Scientist: What surface does this nanobody cover on its target, the SCP2 sterol-binding domain-containing protein from a Saprospiraceae bacterium?

The target sequence is: METFDFLMNLPNKVNALALEGMNTCFHFDLEGEGGGQVSVIVENGKMISQSGLVGTASCIIRAQAADLKKVFKGELNPMMAILTGKLKISNQAEMLKFAKLLGWM

The starting nanobody is: DVQLQASGGGSVQAGGSLRLSCVASQNISSFNQVGWYRQVPGSQRERVALIMGAVIDYAGSVEGRFTISRDNAKNSIYLQMNNLKPEDSAVYYCRAFKDTPYWGQGTQVTVSS

Here is the predicted structure of the unmutated complex.
């Protein structure tokens, strides 16, 4: 599954109970094959994904699509990807919310 | 080093059910991913179901029929397989990933028509 497609389908895969009390917006700006721009928006405990950089993000994630794909496939540890600069994060405190949601923490 | 022990395989007629279990030798509750893969001879291992925190991802061919779950107190991962089909016949491997993948030794599932 391509990284763009995974992020676009994320609302269909997430347990809604984990979203309670969460209000945030993440912009993913992914380069390379399988990449693109995706906004993952959580509002009033409901998640949606939209193509493009929609609205104002609380956190921007920039990466090569191939590197993030390895994270989602369980081939690259996400904390190592952040530490080595393969995932560039504009707001580390806000990224923590996303990381906890995906079991990265 | 983490050791995974898969069990619960067996033979069943089409339409039947099986429940696979995978027990880890140590706490894996903080691992990035846990899940199940399957392999038929001569093919690559294929993803069946993964847990990544609050996100669960199924292969399209098993969605609606299989349910992955985990019990952190028992360091165990489960796969409930309902409405089994002959094409589900394979060796099923559990997997846990943090820095490197850890694999179970597999358990055979055979579905006869």
């Amino acid at each position: 599954m391509e990284t763009f497609d995974f992020l676009m389908n994320l609302p269909n895969k997430v347990n809604a109970l984990a979203l309670e009390g969460m209000n945030t917006c993440f912009h993913f700006d992914l380069e390379g094959e399988g990449g693109g721009q995706v906004s993952v928006i959580v509002e009033n405990g409901k998640m949606i994904s939209q193509s493009g950089l929609v609205g104002t993000a609380s956190c921007i994630i920039r990466a090569q699509a191939a590197d993030l794909k390895k994270v989602f496939k369980g081939e690259l540890n996400p904390m190592m990807a952040i530490l080595t600069g393969k995932l560039k994060i504009s707001n580390q405190a806000e990224m923590l919310k996303f990381a906890k949601l995906l079991g990265w923490m | 080093d983490v050791q995974l022990q898969a069990s619960g395989g067996g033979s069943v007629q089409a339409g039947g059910s099986l429940r696979l279990s995978c027990v880890a030798s140590q706490n894996i509750s903080s691992f990035n991913q846990v899940g199940w893969y399957r392999q038929v001879p001569g093919s690559q291992r294929e993803r069946v179901a993964l847990i990544m925190g609050a996100v669960i991802d199924y292969a399209g061919s098993v969605e609606g029929r299989f349910t992955i779950s985990r019990d952190n107190a028992k360091n165990s991962i489960y796969l409930q397989m309902n409405n089994l089909k002959p094409e589900d016949s394979a060796v099923y491997y559990c997997r846990a990933f943090k820095d490197t993948p850890y694999w179970g030794q597999g358990t055979q599932v055979t579905v006869s028509s």

Colleague: It covers a largely hydrophobic patch of helices and the loops beside them. Its CDR2 lies against target residues Phe6, Leu10, Lys13 to Asn15, Leu101 and Leu102, while CDR1 and CDR3 meet the target stretch from Phe72 to Pro78. Numbering is sequential along each chain, with no antibody scheme. All structures and effects here are computed predictions, not measurements.

Scientist: In CDR2, Gly53 only grazes target Leu101, Leu102 and Gly103. Does the G53E variant still hold onto the target as well as before?

Colleague: No, it is predicted to hold on far less well, and it has no reliable bound position. A long, charged side chain may be hard to accommodate beside those leucines, or the loop may need glycine's flexibility.

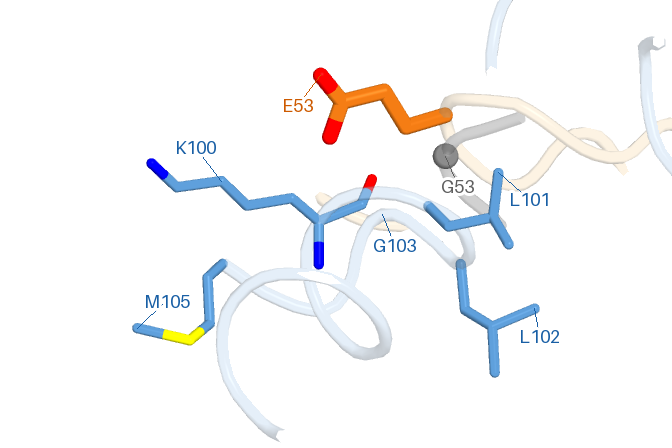
G53E near target Lys100 to Gly103 and Met105, with the old side chain gray, the new one orange and target residues blue. Dashes in these pictures mark polar contacts in a single prediction; the text goes by what most predictions agree on, which may be fewer bonds.

Scientist: Phe31 in CDR1 makes only marginal contact with target Gly103. What's the effect of F31T on binding?

Colleague: Negative, and strongly so in the prediction, which yields no convincing complex. So faint a contact doesn't explain the loss, though the ring might support the shape of CDR1.

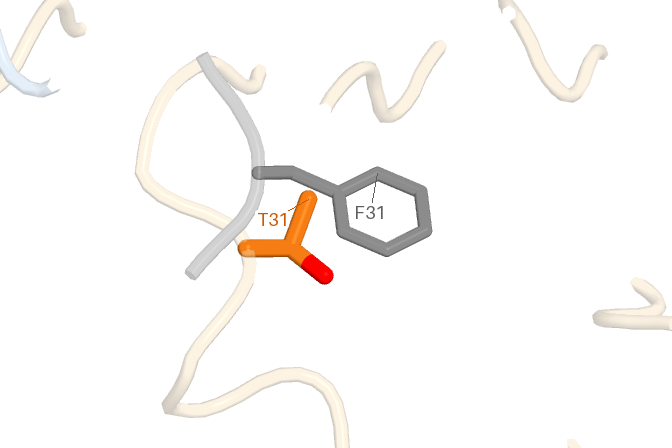
F31T, with no target residue close enough to be drawn.

Scientist: F31W enlarges that same ring, and comes with N32R. The binder's Asn32 hydrogen-bonds to target Asn77 and rests against Pro78. Tell me if the pair compromises binding.

Colleague: Yes, predicted binding is badly compromised, and the nanobody's placement becomes uncertain. Either larger side chain could disturb CDR1, but their effects can't be separated.

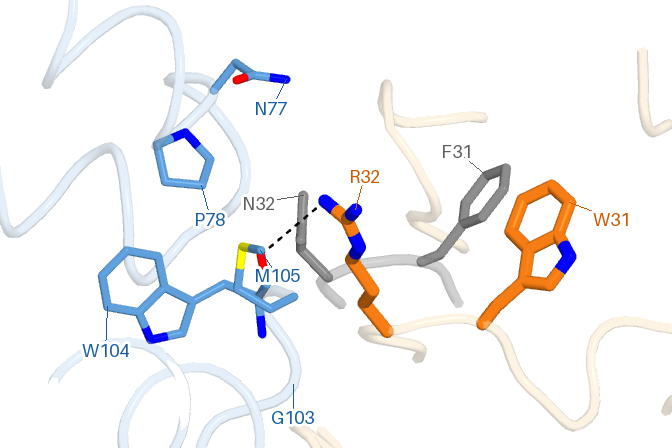
F31W and N32R near target Asn77, Pro78, Gly103, Trp104 and Met105.

Scientist: Asp99 in CDR3 also hydrogen-bonds to target Asn77. Is D99G bad news for binding?

Colleague: Yes, very bad news, as modelled, with no dependable binding arrangement. Glycine has no side chain to accept a hydrogen bond, and it may also loosen the loop.

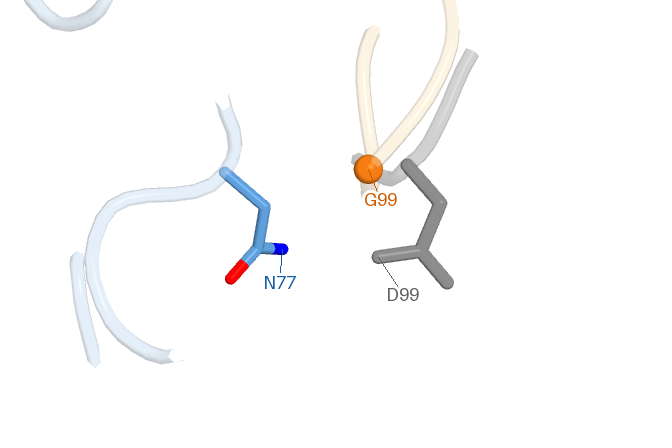
D99G near target Asn77, with the variant laid onto the earlier design's pose.

Scientist: Arg95 in CDR3 donates a hydrogen bond to the backbone of target Gly74. Does R95S compromise binding relative to the parent sequence, the best design so far?

Colleague: Yes, it is expected to compromise it severely, and no trustworthy pose emerges. Serine is probably too short to reach that carbonyl.

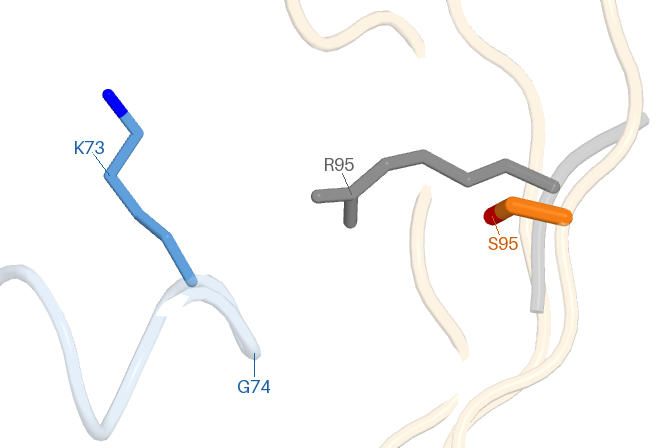
R95S near target Lys73 and Gly74.

Scientist: Val55 in CDR2 nestles among target Leu10, Lys13, Val14 and Leu102. How does V55A change affinity?

Colleague: It is predicted to lower it sharply. Alanine still touches target Lys13 and Val14 but misses both leucines, probably leaving a hydrophobic hollow underfilled. Farther away, binder Asn32 loses target Asn77 and Pro78, and binder Phe97 loses target Leu76.

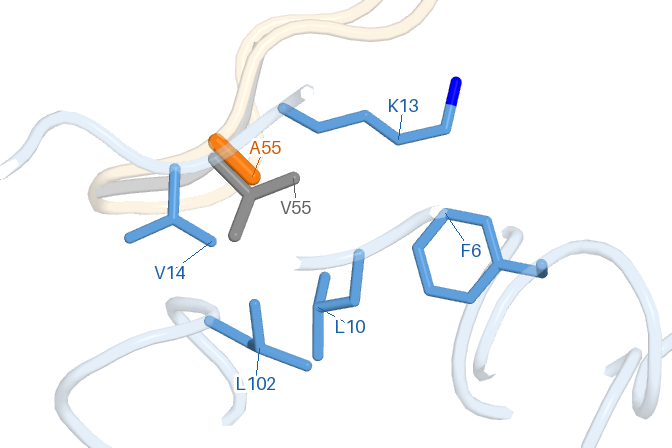
V55A among target Phe6, Leu10, Lys13, Val14 and Leu102.

Scientist: Ile56 in CDR2 shares a backbone hydrogen bond with target Lys13, and Phe97 in CDR3 lies along target Gly74 to Asn77. With I56D and F97L together, does the nanobody hold on as well as before?

Colleague: No, its computed hold is far weaker, and where it sits is unclear. Leucine may cover the target loop less fully than a ring, or aspartate may unsettle the backbone pairing. Neither substitution can be singled out.

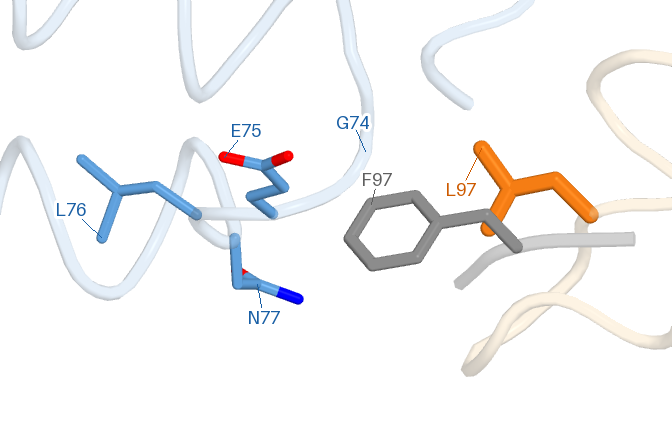
F97L beside target Gly74, Glu75, Leu76 and Asn77.

Scientist: The parent sequence is still the starting one, then. N32L replaces the CDR1 asparagine that bonds to target Asn77 and touches Pro78. What's its effect on binding?

Colleague: Positive, according to the prediction. Leu32 gives up the hydrogen bond but lies against target Pro78 and Trp104, whose rings probably suit a nonpolar neighbour. N32L joins the parent sequence.

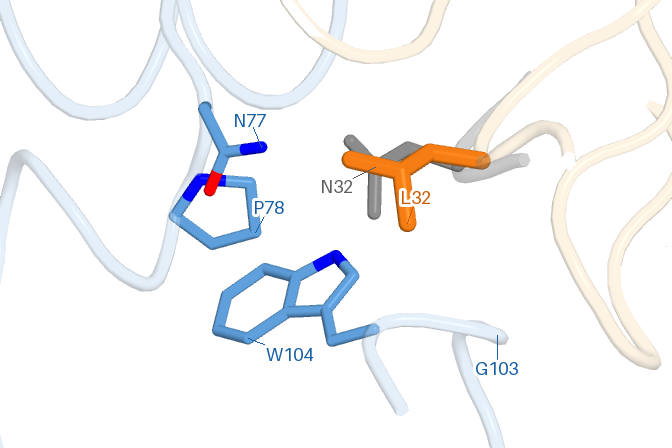
N32L near target Asn77, Pro78, Gly103 and Trp104.

Scientist: In CDR2, Ala54 touches target Leu101 and makes backbone hydrogen bonds with it and Asn15, while Ile56 pairs with the backbone of target Lys13. Tell me if A54Q with I56K compromises binding.

Colleague: It doesn't; it strengthens predicted binding. Those backbone bonds persist, and Gln54 adds a hydrogen bond to target Asn15 and packing against Asn15 and Ala18. Binder Leu32 now touches target Asn77, while binder Gln33 loses bonds to the target backbone at Val71 and Gly74. Glutamine's reach is a plausible reason for the gain, but this variant doesn't isolate it. Both substitutions are carried forward.

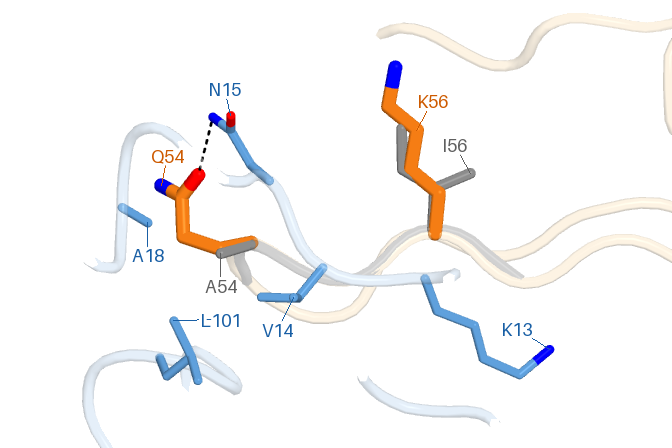
A54Q and I56K near target Lys13, Val14, Asn15, Ala18 and Leu101.

Scientist: So the binder's Leu32 now contacts target Asn77, Pro78 and Trp104. Is L32F bad news for binding?

Colleague: No, the prediction is good news. Phe32 keeps those partners and also reaches target Met79, although binder Met52 loses touch with target Leu102. The broader ring probably covers this hydrophobic patch more fully. The parent sequence now carries Phe32, Gln54 and Lys56.

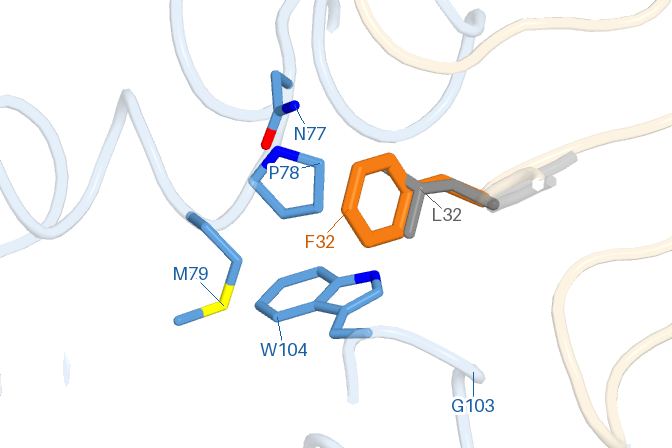
L32F near target Asn77, Pro78, Met79, Gly103 and Trp104.

Scientist: Asp57 in CDR2 forms a salt bridge with target Lys13 and leans on Phe6. Does D57A compromise binding relative to the parent sequence?

Colleague: Yes, modelled binding suffers greatly. Ala57 merely brushes target Lys13, and renewed contact between binder Met52 and target Leu102 doesn't compensate. Losing the charge pair is probably much of the cost.

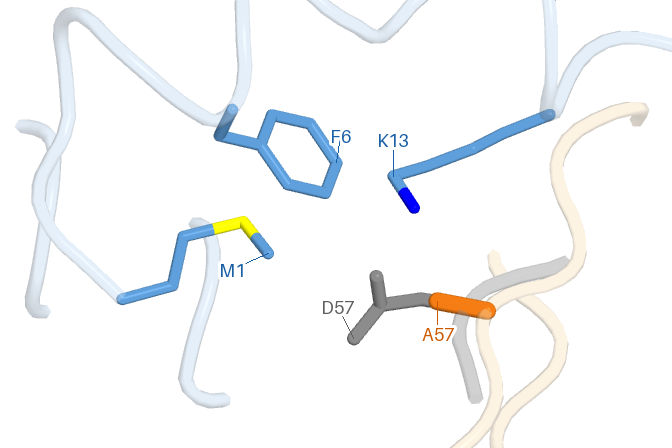
D57A near target Met1, Phe6 and Lys13.

Scientist: Binder Phe32 covers target Asn77 to Met79 and Trp104, while binder Gly53 skims target Leu101 to Gly103. How does F32W with G53E change affinity?

Colleague: It is expected to lower it a great deal. Trp32 keeps target Pro78 and Trp104 but trades Asn77 and Met79 for Val71 and Phe72. Glu53 presses against target Leu101 to Gly103, and binder Met52 loses target Phe72. G53E also fares badly alone, which makes it the likelier cause and leaves tryptophan's own effect unknown.

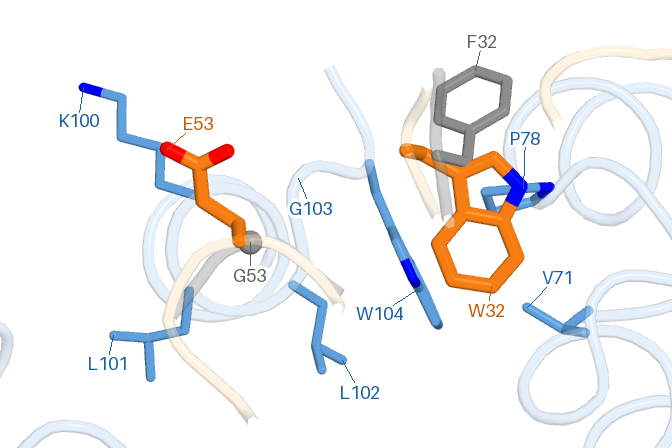
F32W and G53E near target Val71, Pro78 and Lys100 to Trp104.

Scientist: F32H replaces that same phenylalanine, and K56I restores isoleucine where the binder's backbone pairs with target Lys13. Does this variant hold on as well as the parent sequence?

Colleague: No, it is predicted to hold on less well. Ile56 keeps the backbone bond. His32 touches target Pro78 and Trp104 and hydrogen-bonds to Asn77 and the Gly103 backbone, but misses Met79. That fits a preference for hydrophobic coverage over polar bonds here, though removing the binder's Lys56 may contribute.

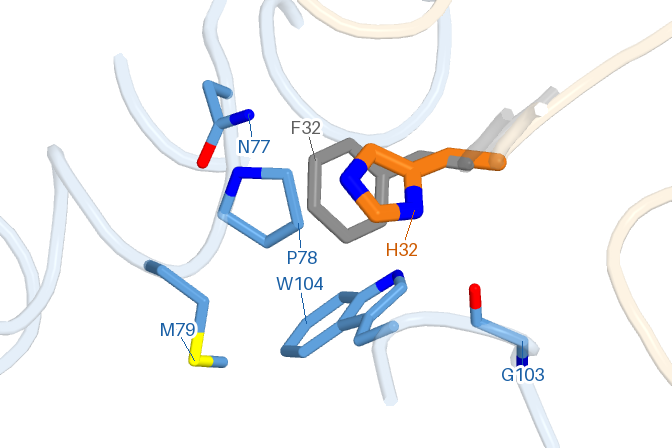
F32H near target Asn77, Pro78, Met79, Gly103 and Trp104.

Scientist: The binder's Gln54 hydrogen-bonds with target Asn15 and Leu101 and also touches Ala18. What's the effect of Q54V on binding?

Colleague: Negative, as computed. Val54 contacts target Val14, Ala18 and Leu101 and keeps the backbone bond to Leu101, but the bonds to Asn15 disappear. Binder Val55 loses target Val14, while binder Met52 gains target Leu102. This spot seems to suit a side chain that can engage Asn15 better than a short, branched one.

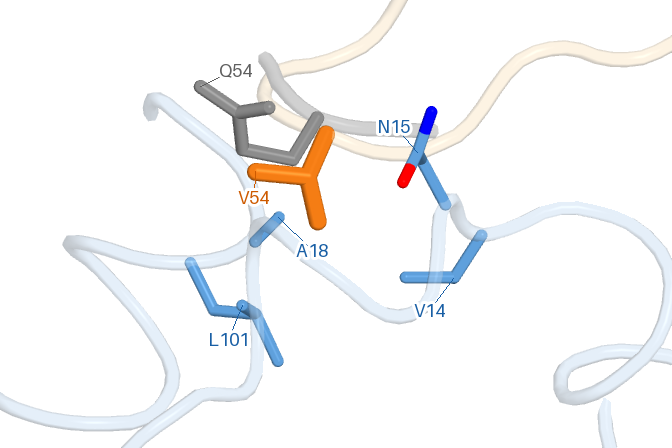
Q54V near target Val14, Asn15, Ala18 and Leu101.

Scientist: F97Q replaces the CDR3 ring that lies along target Gly74, Glu75, Leu76 and Asn77. Tell me if it compromises binding.

Colleague: Yes, predicted binding is heavily compromised. Gln97 touches only target Gly74, hydrogen-bonding to its backbone, and binder Phe32 loses target Met79. The new bond probably can't replace the ring's broad contact with the loop.

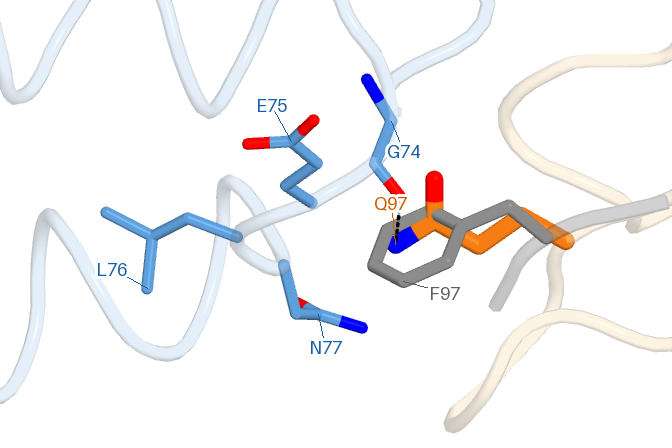
F97Q beside target Gly74, Glu75, Leu76 and Asn77.

Scientist: D57Q puts a neutral amide in place of the binder aspartate that pairs with target Lys13 and touches Phe6. Is that bad news for binding?

Colleague: Yes, the prediction is bad news, though less so than with alanine. Gln57 keeps the contact with target Phe6 but has no salt bridge, and binder Met52 again picks up target Leu102. Together, the two substitutions suggest that both charge and packing matter at position 57.

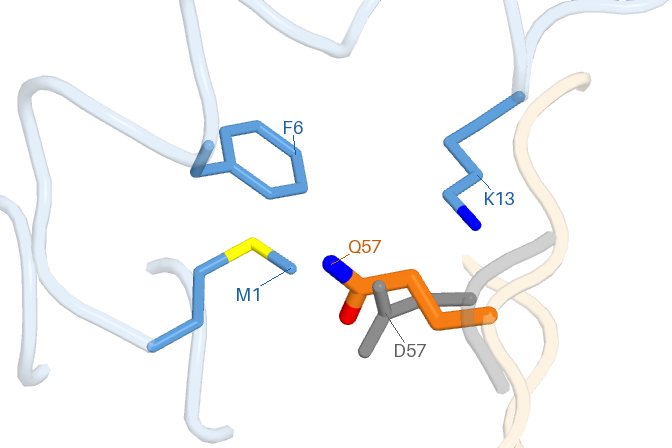
D57Q near target Met1, Phe6 and Lys13.

Scientist: Which design comes out best overall?

Colleague: The one carrying N32F, A54Q and I56K. It is predicted to bind far better than the starting nanobody, with a confidently modelled interface.

Its sequence is: DVQLQASGGGSVQAGGSLRLSCVASQNISSFFQVGWYRQVPGSQRERVALIMGQVKDYAGSVEGRFTISRDNAKNSIYLQMNNLKPEDSAVYYCRAFKDTPYWGQGTQVTVSS

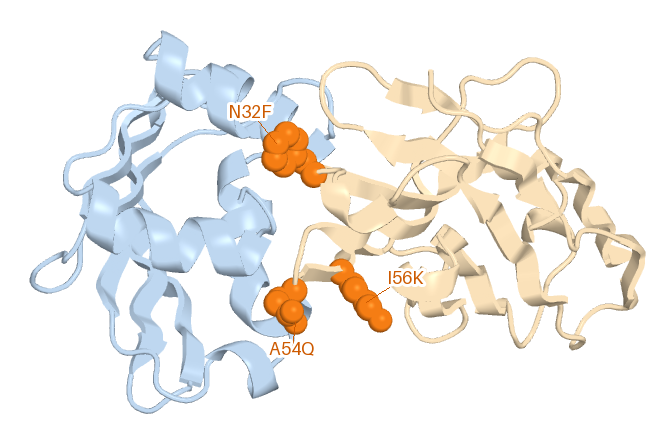
The whole final complex, with the target pale blue, the binder pale orange and the side chains that differ from the start as orange spheres.

Scientist: So what does this target want from a binder?

Colleague: The predictions favor nonpolar coverage at three binder positions: phenylalanine at 32 against target Pro78, Met79 and Trp104, valine at 55 between target Leu10 and Leu102, and phenylalanine at 97 along target Gly74 to Asn77. Around these they favor specific polar partners: Asp57 for target Lys13, Arg95 for the target Gly74 backbone, Asp99 for target Asn77, and Gln54 for target Asn15. Binder Lys56 pairs through its backbone, and its side chain's own contribution is unresolved.

They disfavor shrinking binder residues 55, 95 or 99, neutralizing 57, and placing valine at 54 or glutamine at 97. They also favor keeping the binder's Phe31 and Gly53, which hardly meet the target yet fare very badly as threonine and glutamate, respectively.